# Side-chain changes at the interface of an antibody Fv and a response regulator

The starting design was an antibody Fv of 232 residues, set against a response regulator transcription factor from Actinomycetes, possibly a single domain of it.

Target sequence: PGRTTLAPAVADRLMQRLRSPHSSLTQRETEVLSLVAEGLSNQGIGRRLHLTEGTVKSHLARIFAKLGVESRTAAVATATDLGLIRR

Starting heavy and light chains: VH: QVQLVQSGAEVKKPGSSVKVSCKASGGTFSDSLVSWVRQAPGQGLEWMGRIITIFGMANYAQKFQGRVTITADKSTSTAYMELSSLRSEDTAVYYCARLDGFLEIFDNDPPYAVWGQGTAVTVSS VL: DIQMTQSPSSLSASVGDRVTITCRASQSIYKDLSWYQQKPGKAPKLLIYAAKNLQSGVPSRFSGSGSGTDFTLTITSLQPEDFATYYCQQRFIPPTTFGQGTKVEIK

In silico complex, binder last:
């Protein structure tokens, strides 16, 4: 999981979009995504970070929108390929 | 039991625009991903774009970039797709689809997918 | 963009037959693949999500398998109501493209 390699053109488009301050991942979003990569449920992430499950979902919505992905698997793979998190 | 109800069929002239609506009945678009997919007569399904309703952020297929605008109105639980500079090859049935579970997809949380009934758009001179 | 290639484009089969449809992605999409059934004049219906998971209300004769680039939809005992066109869709990276479809005709 999270070992998918993005095509170079796709990676370039995503990095260009992520250069904007409003489009880059925040520190909190990076923390949430790192825990997704570890396999934690939304509830587990909430317990770890002292957030409600609803707040975790809000962070995931922002992460997915910023990365242009539609799944937790794609989010982890994309972020790992771009060097935004470590696996 | 969310249902997606789309606006009615339209006949358009080349060069004009069409705006198709997609209203969620019995629910809201919170935490929803709404996709727009079209199907020309006798052809397969073609993804046009999607919107993440909580932030109003849309992504479009490159083919439609510059001609399509996808928006959502949370207060009315309605998504819209507007396609401009219409051509005859834009004749198709346009579907909206809500792919619930987008933000909650975890191995134990199955997605819920609901499709609108489709809106036939005919572009003819 | 990720190309999704379905095989075959069409097939004819008898009631009771086992039918296999394949879908190949031009790059790894991990498990992020959905299968849809579409009958004439109707919207598509989700059958399988995340490659292997059966959507609620879908008969158990439908199953999905695969990961990475190669995926399969199987109908283990074809029924008359299974006459339809079947599409795969990668949901890994937008544009979340569809395969070209496989038309299944019942003899």
């Amino acid at each position: 999981p999270g070992r998918t390699t993005l095509a170079p053109a796709v990676a370039d488009r995503l990095m260009q979009r992520l250069r904007s301050p409003h489009s880059s991942l925040t520190q909190r979003e990076t923390e949430v995504l790192s825990l997704v990569a570890e396999g934690l449920s939304n509830q587990g992430i909430g317990r770890r970070l002292h957030l409600t499950e609803g707040t975790v979902k809000s962070h995931l919505a922002r992460i997915f929108a910023k990365l242009g992905v539609e799944s937790r698997t794609a989010a982890v793979a994309t972020a790992t390929d771009l060097g935004l998190i470590r696996r | 039991q969310v249902q997606l109800v789309q606006s009615g069929a339209e006949v358009k002239k080349p060069g004009s625009s069409v705006k198709v609506s997609c209203k969620a009945s019995g629910g809201t678009f919170s935490d929803s991903l709404v996709s727009w997919v079209r199907q020309a007569p006798g052809q397969g399904l073609e993804w046009m774009g999607r919107i993440i309703t909580i932030f109003g952020m849309a992504n479009y297929a490159q083919k439609f970039q510059g001609r399509v605008t996808i928006t959502a109105d949370k207060s009315t639980s309605t998504a819209y797709m507007e396609l401009s500079s219409l051509r005859s090859e834009d004749t198709a049935v346009y579907y909206c689809a809500r792919l619930d579970g987008f933000l909650e997809i975890f191995d134990n949380d199955p997605p819920y997918a609901v499709w609108g009934q489709g809106t036939a758009v005919t572009v003819s001179s | 963009d990720i190309q999704m290639t379905q095989s075959p484009s069409s097939l004819s089969a008898s009631v009771g037959d086992r039918v296999t449809i394949t879908c190949r992605a031009s790059q790894s999409i991990y498990k992020d693949l959905s299968w849809y059934q579409q009958k004439p004049g109707k919207a598509p219906k989700l059958l399988i999500y995340a490659a292997k998971n059966l959507q609620s209300g879908v008969p158990s004769r439908f199953s999905g398998s695969g990961s990475g680039t190669d995926f399969t939809l199987t109908i283990t005992s074809l029924q008359p109501e299974d006459f339809a066109t079947y599409y795969c869709q990668q949901r890994f990276i937008p544009p979340t493209t569809f395969g070209q479809g496989t038309k299944v005709e019942i003899k």

Numbering is sequential along each chain, without an antibody scheme. Binder residues are labelled heavy or light, and unlabelled residues belong to the target. All structures and effects on binding were computational estimates, not measurements.

Heavy CDR-H2 and CDR-H3 lay against the helix bearing Ala61, Arg62, Phe64 and Ala65. In the following loop, Glu70 met heavy Leu33 and formed a salt bridge with light Arg91. The light chain also covered Thr73, Ala74 and Ala77 and reached the N-terminal Thr4 and Leu6. Each step was compared with the incumbent, the best design up to that point.

## 1. Light 32

When light p.Asp32Phe was introduced, the predicted verdict was improvement, and the swap was kept. This CDR-L1 aspartate had hydrogen-bonded to Ser71, whereas the phenylalanine rested against Thr73 and Ala74. Their methyl groups probably suited an uncharged neighbour better than a carboxylate.

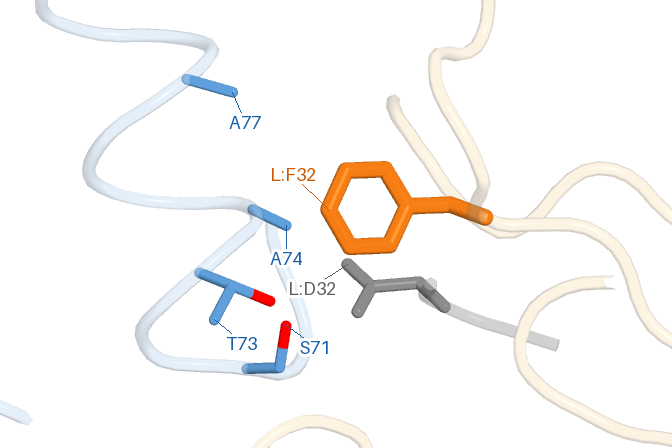
Light p.Asp32Phe near Ser71, Thr73 and Ala74, with the old side chain gray, the new one orange and target residues blue. These views use one predicted model apiece and draw its polar contacts as dashes; the discussion ignores those that don't recur across predictions.

## 2. Heavy 33 and 109, light 27

The set of heavy p.Leu33Val, heavy p.Asp109Glu and light p.Gln27Glu fell far below the incumbent in predicted binding. The original residues had respectively touched Glu70, hydrogen-bonded to Ser71 and Thr73, and engaged Leu6 and Ala7. The variant could not be placed reliably on the target, so no single swap could be blamed.

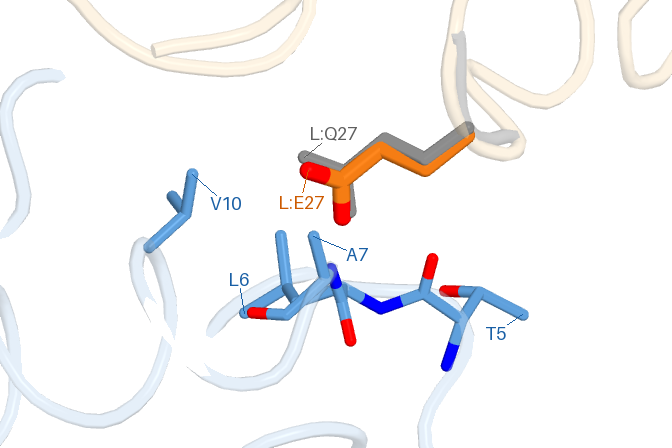
Light p.Gln27Glu, laid onto the earlier pose, near Leu6 and Ala7.

## 3. Light 31 and 94

In this binder, light p.Lys31Ser and p.Pro94Val greatly boosted predicted binding, and both were carried forward. Neither residue at light 31 held a steady contact. In CDR-L3, valine kept the proline's contact with Gly68 and added a hydrogen bond between their backbones, plausibly because it has the amide hydrogen that proline lacks. Heavy Arg50 also gained a bond to the Phe64 backbone, and heavy Asp31 a salt bridge with Lys57. Neither swap was tested alone.

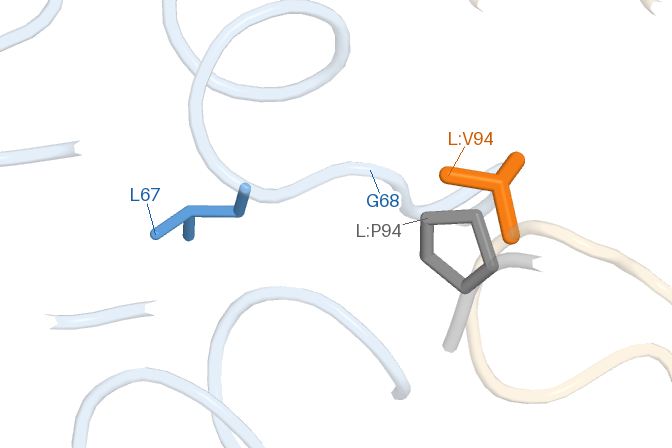
Light p.Pro94Val beside Leu67 and Gly68.

## 4. Heavy 50 and 57, light 96

Computationally, the binder carrying heavy p.Arg50Val, heavy p.Met57Phe and light p.Thr96Lys compared unfavorably with the incumbent. Heavy Arg50, in CDR-H2, had bonded to the backbones of Phe64 and Val69 and paired with Glu70, which valine merely grazed. Heavy Phe57 preserved the contacts with Arg62 and Ala65. Light Lys96 made a new salt bridge to Glu70, but this apparently could not replace the arginine's network.

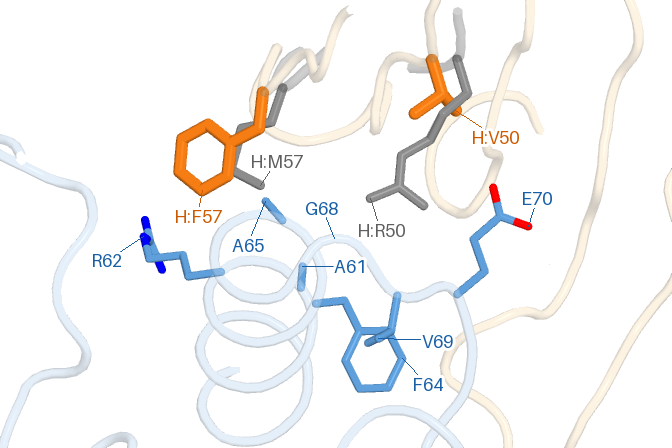
Heavy p.Arg50Val and p.Met57Phe near Phe64, Ala65, Val69 and Glu70.

## 5. Heavy 35, 50 and 107

The variant with heavy p.Ser35Arg, p.Arg50Tyr and p.Asp107Asn underperformed the incumbent in modelled binding. Heavy Tyr50 lay against Glu70 without the salt bridge or backbone bonds, again a likely cost. Heavy Arg35 found no lasting partner, and heavy Asn107 only brushed Arg72 and Thr73.

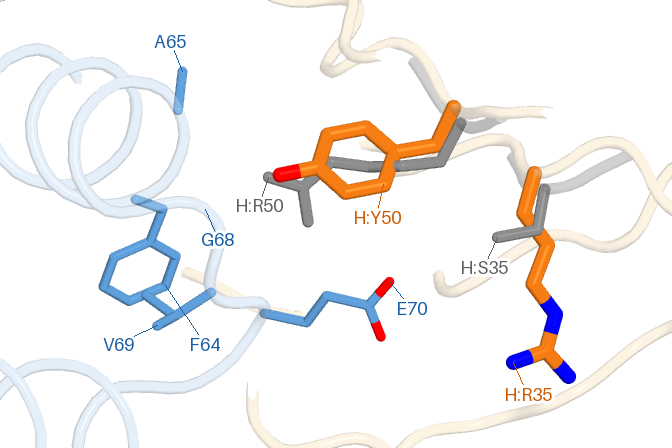
Heavy p.Arg50Tyr and p.Ser35Arg with Phe64, Val69 and Glu70.

## 6. Heavy 52, light 28 and 91

With heavy p.Ile52Leu, light p.Ser28Thr and light p.Arg91Ser installed, the design was predicted to be an inferior binder. Heavy 52 shifted from Phe64 and Ala65 to Ala61, and light 28 from Thr5 to Thr4. The short, neutral serine at light 91 gave up the salt bridge to Glu70, the most plausible source of the decline.

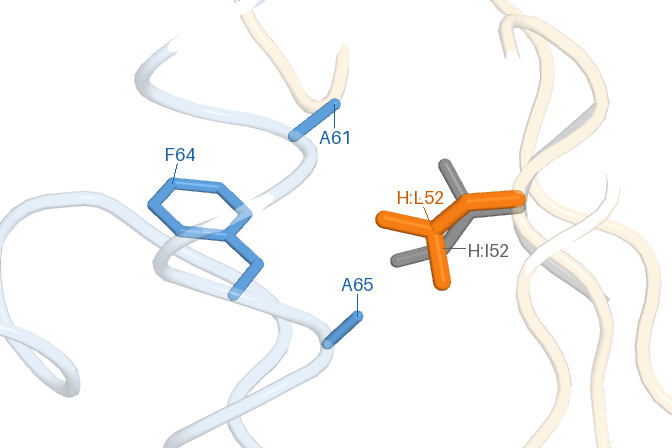
Heavy p.Ile52Leu beside Ala61, Phe64 and Ala65.

## 7. Heavy 102, light 93

When heavy p.Phe102Val and light p.Ile93Leu were introduced, the computed verdict was essentially no change, and the incumbent stayed. The valine in CDR-H3 still met Phe64 and also reached Glu70, so an aromatic ring seemed dispensable. Light Leu93, like the isoleucine, only skimmed the largely nonpolar patch around Leu6, Leu14 and Leu67.

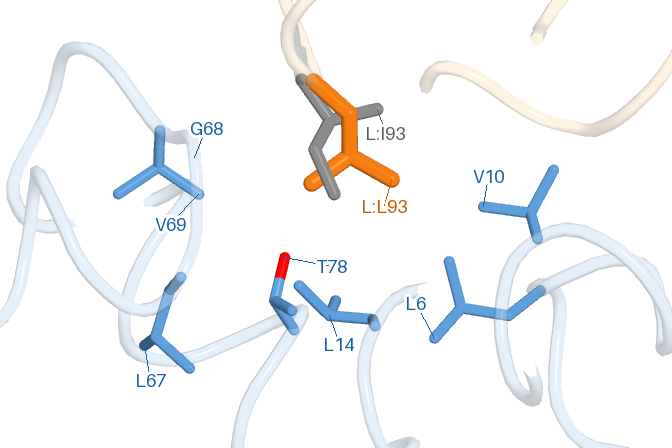
Light p.Ile93Leu near Leu6, Val10, Leu14 and Leu67.

## 8. Heavy 33 and 54

The pair heavy p.Leu33Ile and p.Ile54Phe roughly matched the incumbent in predicted binding. Heavy 33 remained against Glu70. At heavy 54, a faint contact with Ala61 grew into packing along Lys57, Ser58 and Ala61, yet covering more of this partly polar surface brought no evident benefit.

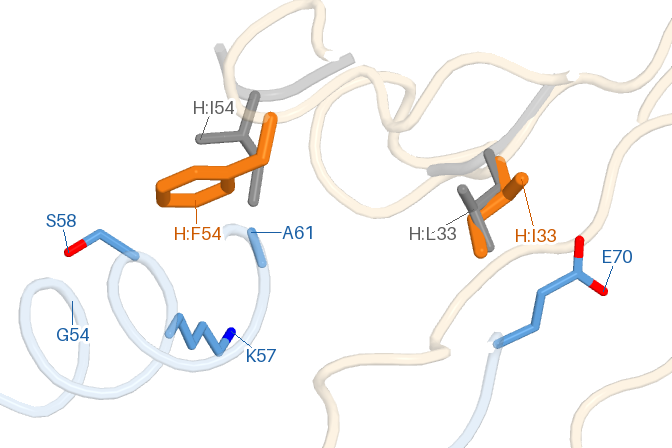
Heavy p.Ile54Phe and p.Leu33Ile with Lys57, Ser58, Ala61 and Glu70.

## 9. Heavy 57 and 102, light 30

Together, heavy p.Met57Leu, heavy p.Phe102Val and light p.Tyr30Gly hardly altered predicted binding. Heavy Leu57 added Ala61 to its contacts with Arg62 and Ala65, and heavy Val102 retained Phe64. Removing light Tyr30 cost its hydrogen bond to Thr5 and its packing with Thr5 and Ala77. Light Ser28 gained a bond to the Arg3 backbone, perhaps in compensation.

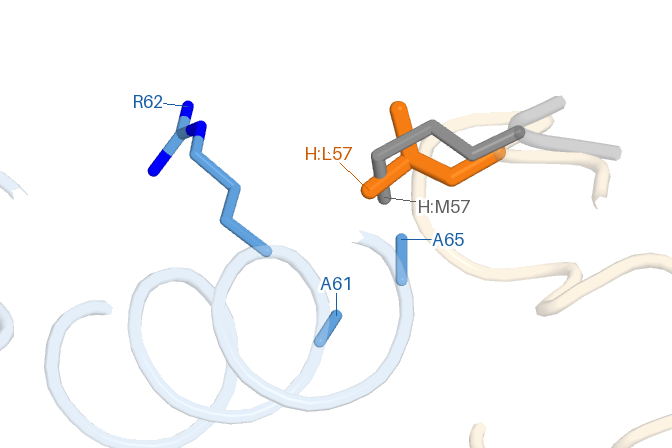
Heavy p.Met57Leu beside Ala61, Arg62 and Ala65.

## 10. Heavy 104

Computationally, the binder carrying heavy p.Glu104His bound comparably to the incumbent. The glutamate had lightly touched Asn42 and Arg72, and the histidine did the same with Asn42 and Lys57. Such loose contact probably explained why the charge mattered little.

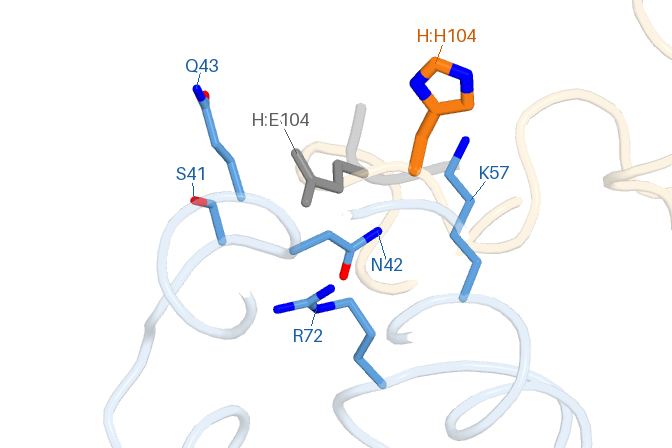
Heavy p.Glu104His near Asn42, Lys57 and Arg72.

## 11. Heavy 99 and 102, light 32

The variant with heavy p.Leu99Val, heavy p.Phe102His and light p.Phe32Gly paralleled the incumbent in modelled binding. These positions lost their respective contacts with Glu70, with Phe64, and with Thr73 and Ala74. New packing of heavy Phe106 against Lys57 and Leu60 may have offset this, though the contacts did not fully explain the result. The gain in step 1 may have owed something to removing the aspartate itself.

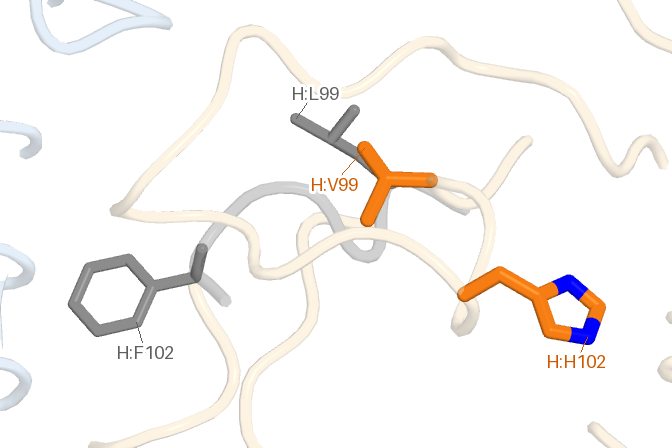
Heavy p.Phe102His and p.Leu99Val, with the old binder laid onto the new pose and no target residue close enough to draw.

## 12. Heavy 110, light 32 and 92

With heavy p.Pro110Arg, light p.Phe32Leu and light p.Phe92Tyr installed, the design was predicted to be a roughly equivalent binder. Heavy 110 lost its slight contact with Glu70 and Ser71, and light Leu32 only brushed Ser71 and Ala74. Light Tyr92 kept Ala74, exchanged Ala77 for Leu6 and hydrogen-bonded to Thr78, possibly balancing those losses.

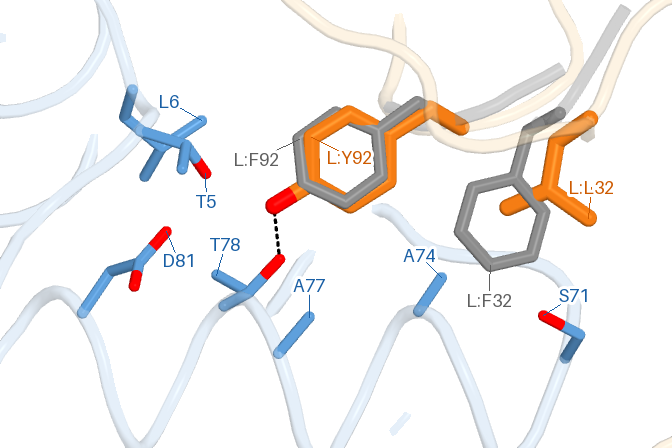
Light p.Phe92Tyr and p.Phe32Leu near Leu6, Ser71, Ala74 and Thr78.

## 13. Heavy 105, light 30 and 93

When heavy p.Ile105Asp, light p.Tyr30Gly and light p.Ile93Leu were introduced, the predicted verdict was improvement, and this variant became the incumbent. Heavy Ile105 had held no steady contact, but aspartate settled against Ser41 and Asn42 and bonded to the Asn42 backbone, as a small polar side chain can. Light Leu93 packed against Leu6. With light Tyr30 gone, light Ser28 touched Thr4 and bonded to the backbones of Arg3 and Thr5, while heavy Asp31 lost its bridge to Lys57.

Both light swaps had appeared in neutral steps, which pointed toward the aspartate, although a combined effect remained possible.

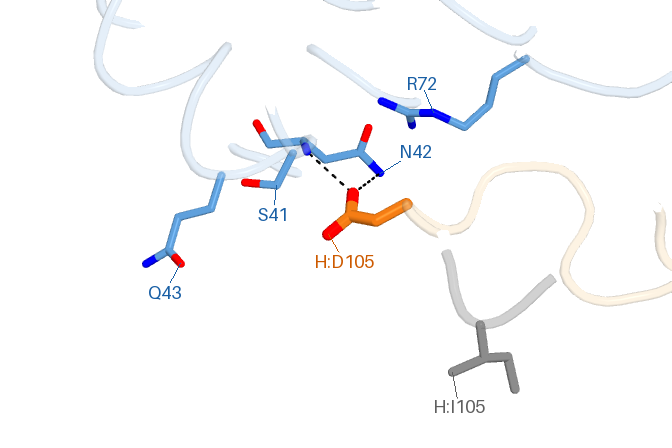
Heavy p.Ile105Asp near Ser41 and Asn42, with the old binder laid onto the new pose.

## 14. Heavy 35, light 32 and 92

The set of heavy p.Ser35Arg, light p.Phe32Ile and light p.Phe92Tyr underperformed the incumbent in prediction. Light Ile32 kept Ala74 but lost Thr4 and Thr73, while light Tyr92 added hydrogen bonds to Thr4 and Thr78. Heavy Arg35 again found no partner, and heavy Tyr112 lost its packing with Glu70. Because similar light swaps had been tolerated in step 12, the bulky arginine was a reasonable suspect.

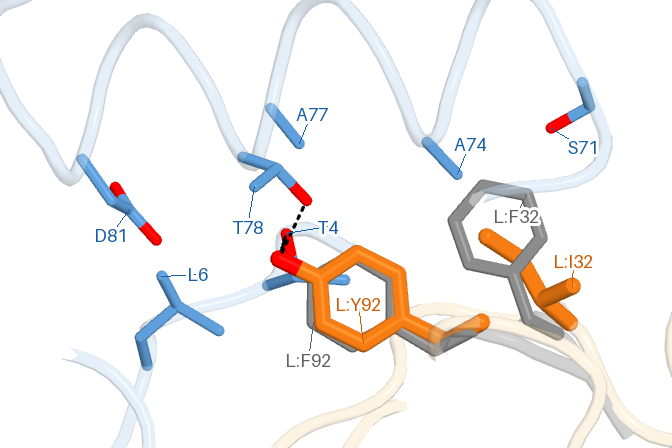
Light p.Phe92Tyr and p.Phe32Ile near Thr4, Leu6, Ala74 and Thr78.

## 15. Heavy 112, light 28 and 93

In this binder, heavy p.Tyr112Phe, light p.Ser28Thr and light p.Leu93Ala reduced predicted binding. Without its hydroxyl, heavy 112 still touched Glu70 but could not hydrogen-bond to it. Light Thr28 lost the backbone bond with Thr5, and light Ala93 no longer reached Leu6. Any of these losses could have contributed.

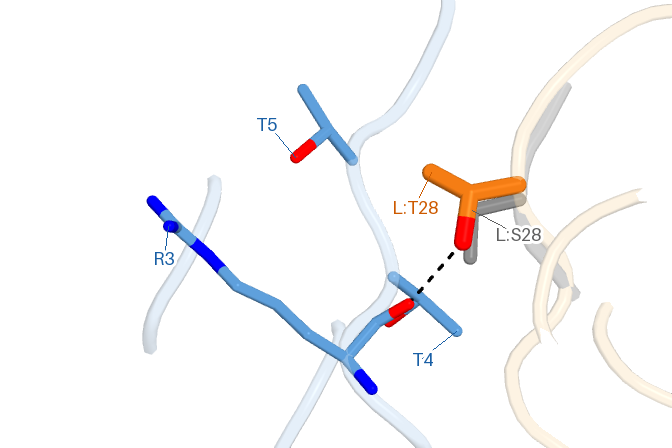
Light p.Ser28Thr beside Arg3, Thr4 and Thr5.

## 16. Heavy 52

Computationally, the binder carrying heavy p.Ile52Leu alone bound much as the incumbent did. The contact again moved from Phe64 and Ala65 to Ala61, so this helix face seemed to accept either isomer. That suggested the decline in step 6 had come from the light swaps.

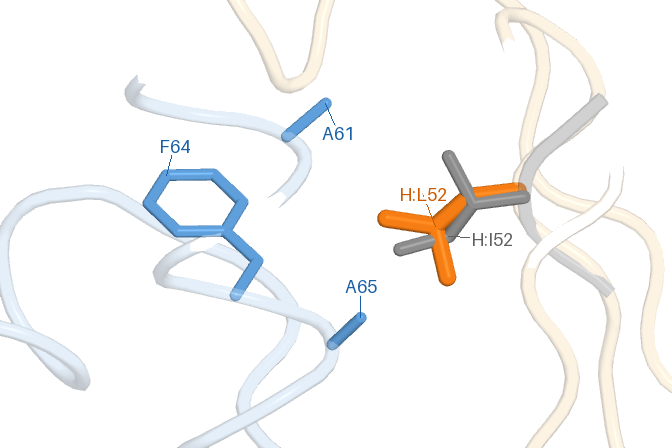
Heavy p.Ile52Leu with Ala61, Phe64 and Ala65.

## 17. Heavy 50 and 105, light 91

The variant with heavy p.Arg50Tyr, heavy p.Asp105Pro and light p.Arg91Glu fell far short of the incumbent in modelled binding. Both arginine salt bridges to Glu70 vanished, as did the bonds from heavy 50 to the Phe64 and Val69 backbones. Light Glu91 made no steady contact and was probably repelled by Glu70. Heavy Pro105 touched Ser41 and Arg72 but lacked the bond to Asn42.

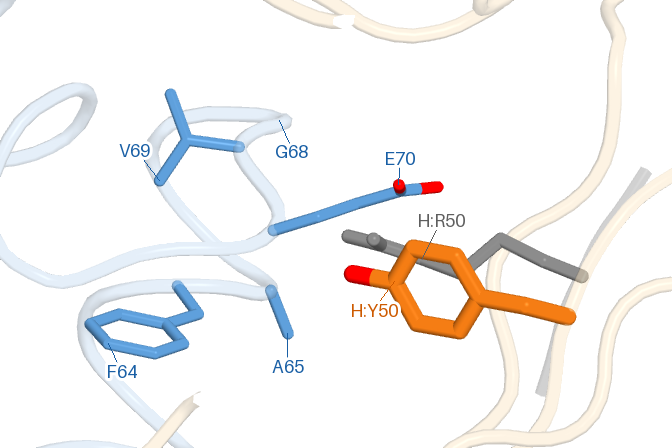
Heavy p.Arg50Tyr near Phe64, Val69 and Glu70.

## 18. Heavy 54, light 96

With heavy p.Ile54Met and light p.Thr96Gly installed, the design was expected to be an equivalent binder. The methionine reached Ser58, the glycine lost a faint contact with Glu70, and light Ser31 gained a bond to the Gly2 backbone. Both swapped positions appeared peripheral.

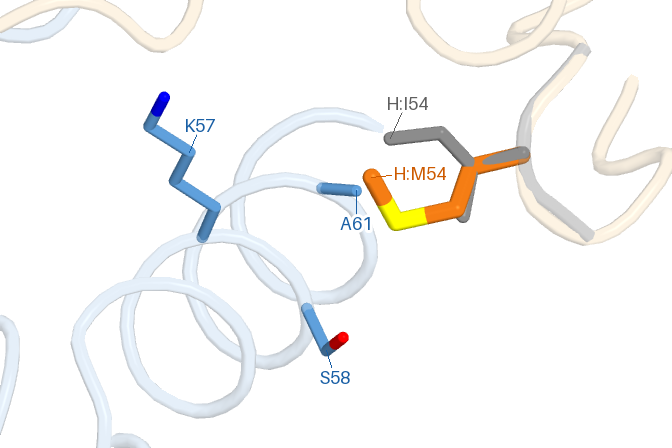
Heavy p.Ile54Met near Lys57, Ser58 and Ala61.

## The final design and the target's preferences

The best design was that of step 13, with a confidently modelled interface and predicted binding far better than at the start. It carried heavy p.Ile105Asp and light p.Tyr30Gly, p.Lys31Ser, p.Asp32Phe, p.Ile93Leu and p.Pro94Val.

Final heavy and light chains: VH: QVQLVQSGAEVKKPGSSVKVSCKASGGTFSDSLVSWVRQAPGQGLEWMGRIITIFGMANYAQKFQGRVTITADKSTSTAYMELSSLRSEDTAVYYCARLDGFLEDFDNDPPYAVWGQGTAVTVSS VL: DIQMTQSPSSLSASVGDRVTITCRASQSIGSFLSWYQQKPGKAPKLLIYAAKNLQSGVPSRFSGSGSGTDFTLTITSLQPEDFATYYCQQRFLVPTTFGQGTKVEIK

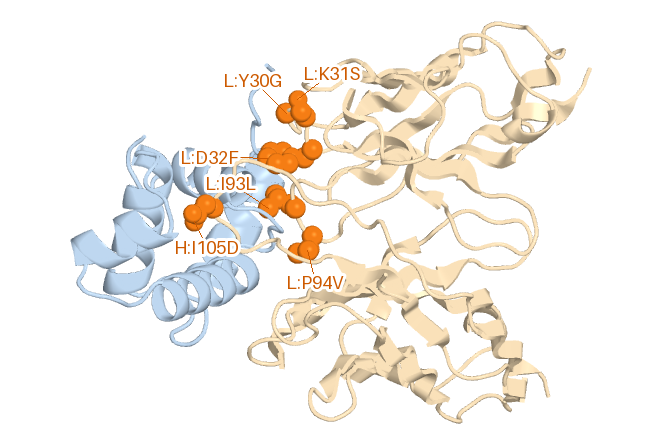
The final complex, with the target pale blue, the binder pale orange and side chains differing from the start as orange spheres.

The predictions favored surrounding Glu70 with positive charge and hydrogen-bond donors, supplied by heavy Arg50, light Arg91 and heavy Tyr112. Every variant replacing one of these fared worse, although always alongside other swaps. They also favored bonds to the target's backbone, through a non-proline residue such as valine at light 94, serine at light 28 with room left by glycine at light 30, and aspartate at heavy 105.

Nonpolar side chains at heavy 52, 55, 57 and 103 suited the helix from Ala61 to Ala65, with some freedom of shape at heavy 52 and 57. Phenylalanine at light 32 and leucine at light 93 suited Thr73, Ala74 and Leu6, while heavy 54, 102 and 104 were permissive. The predictions argued against aspartate at light 32, arginine at heavy 35, the combined swaps of step 2 and, above all, stripping or reversing the positive charge around Glu70.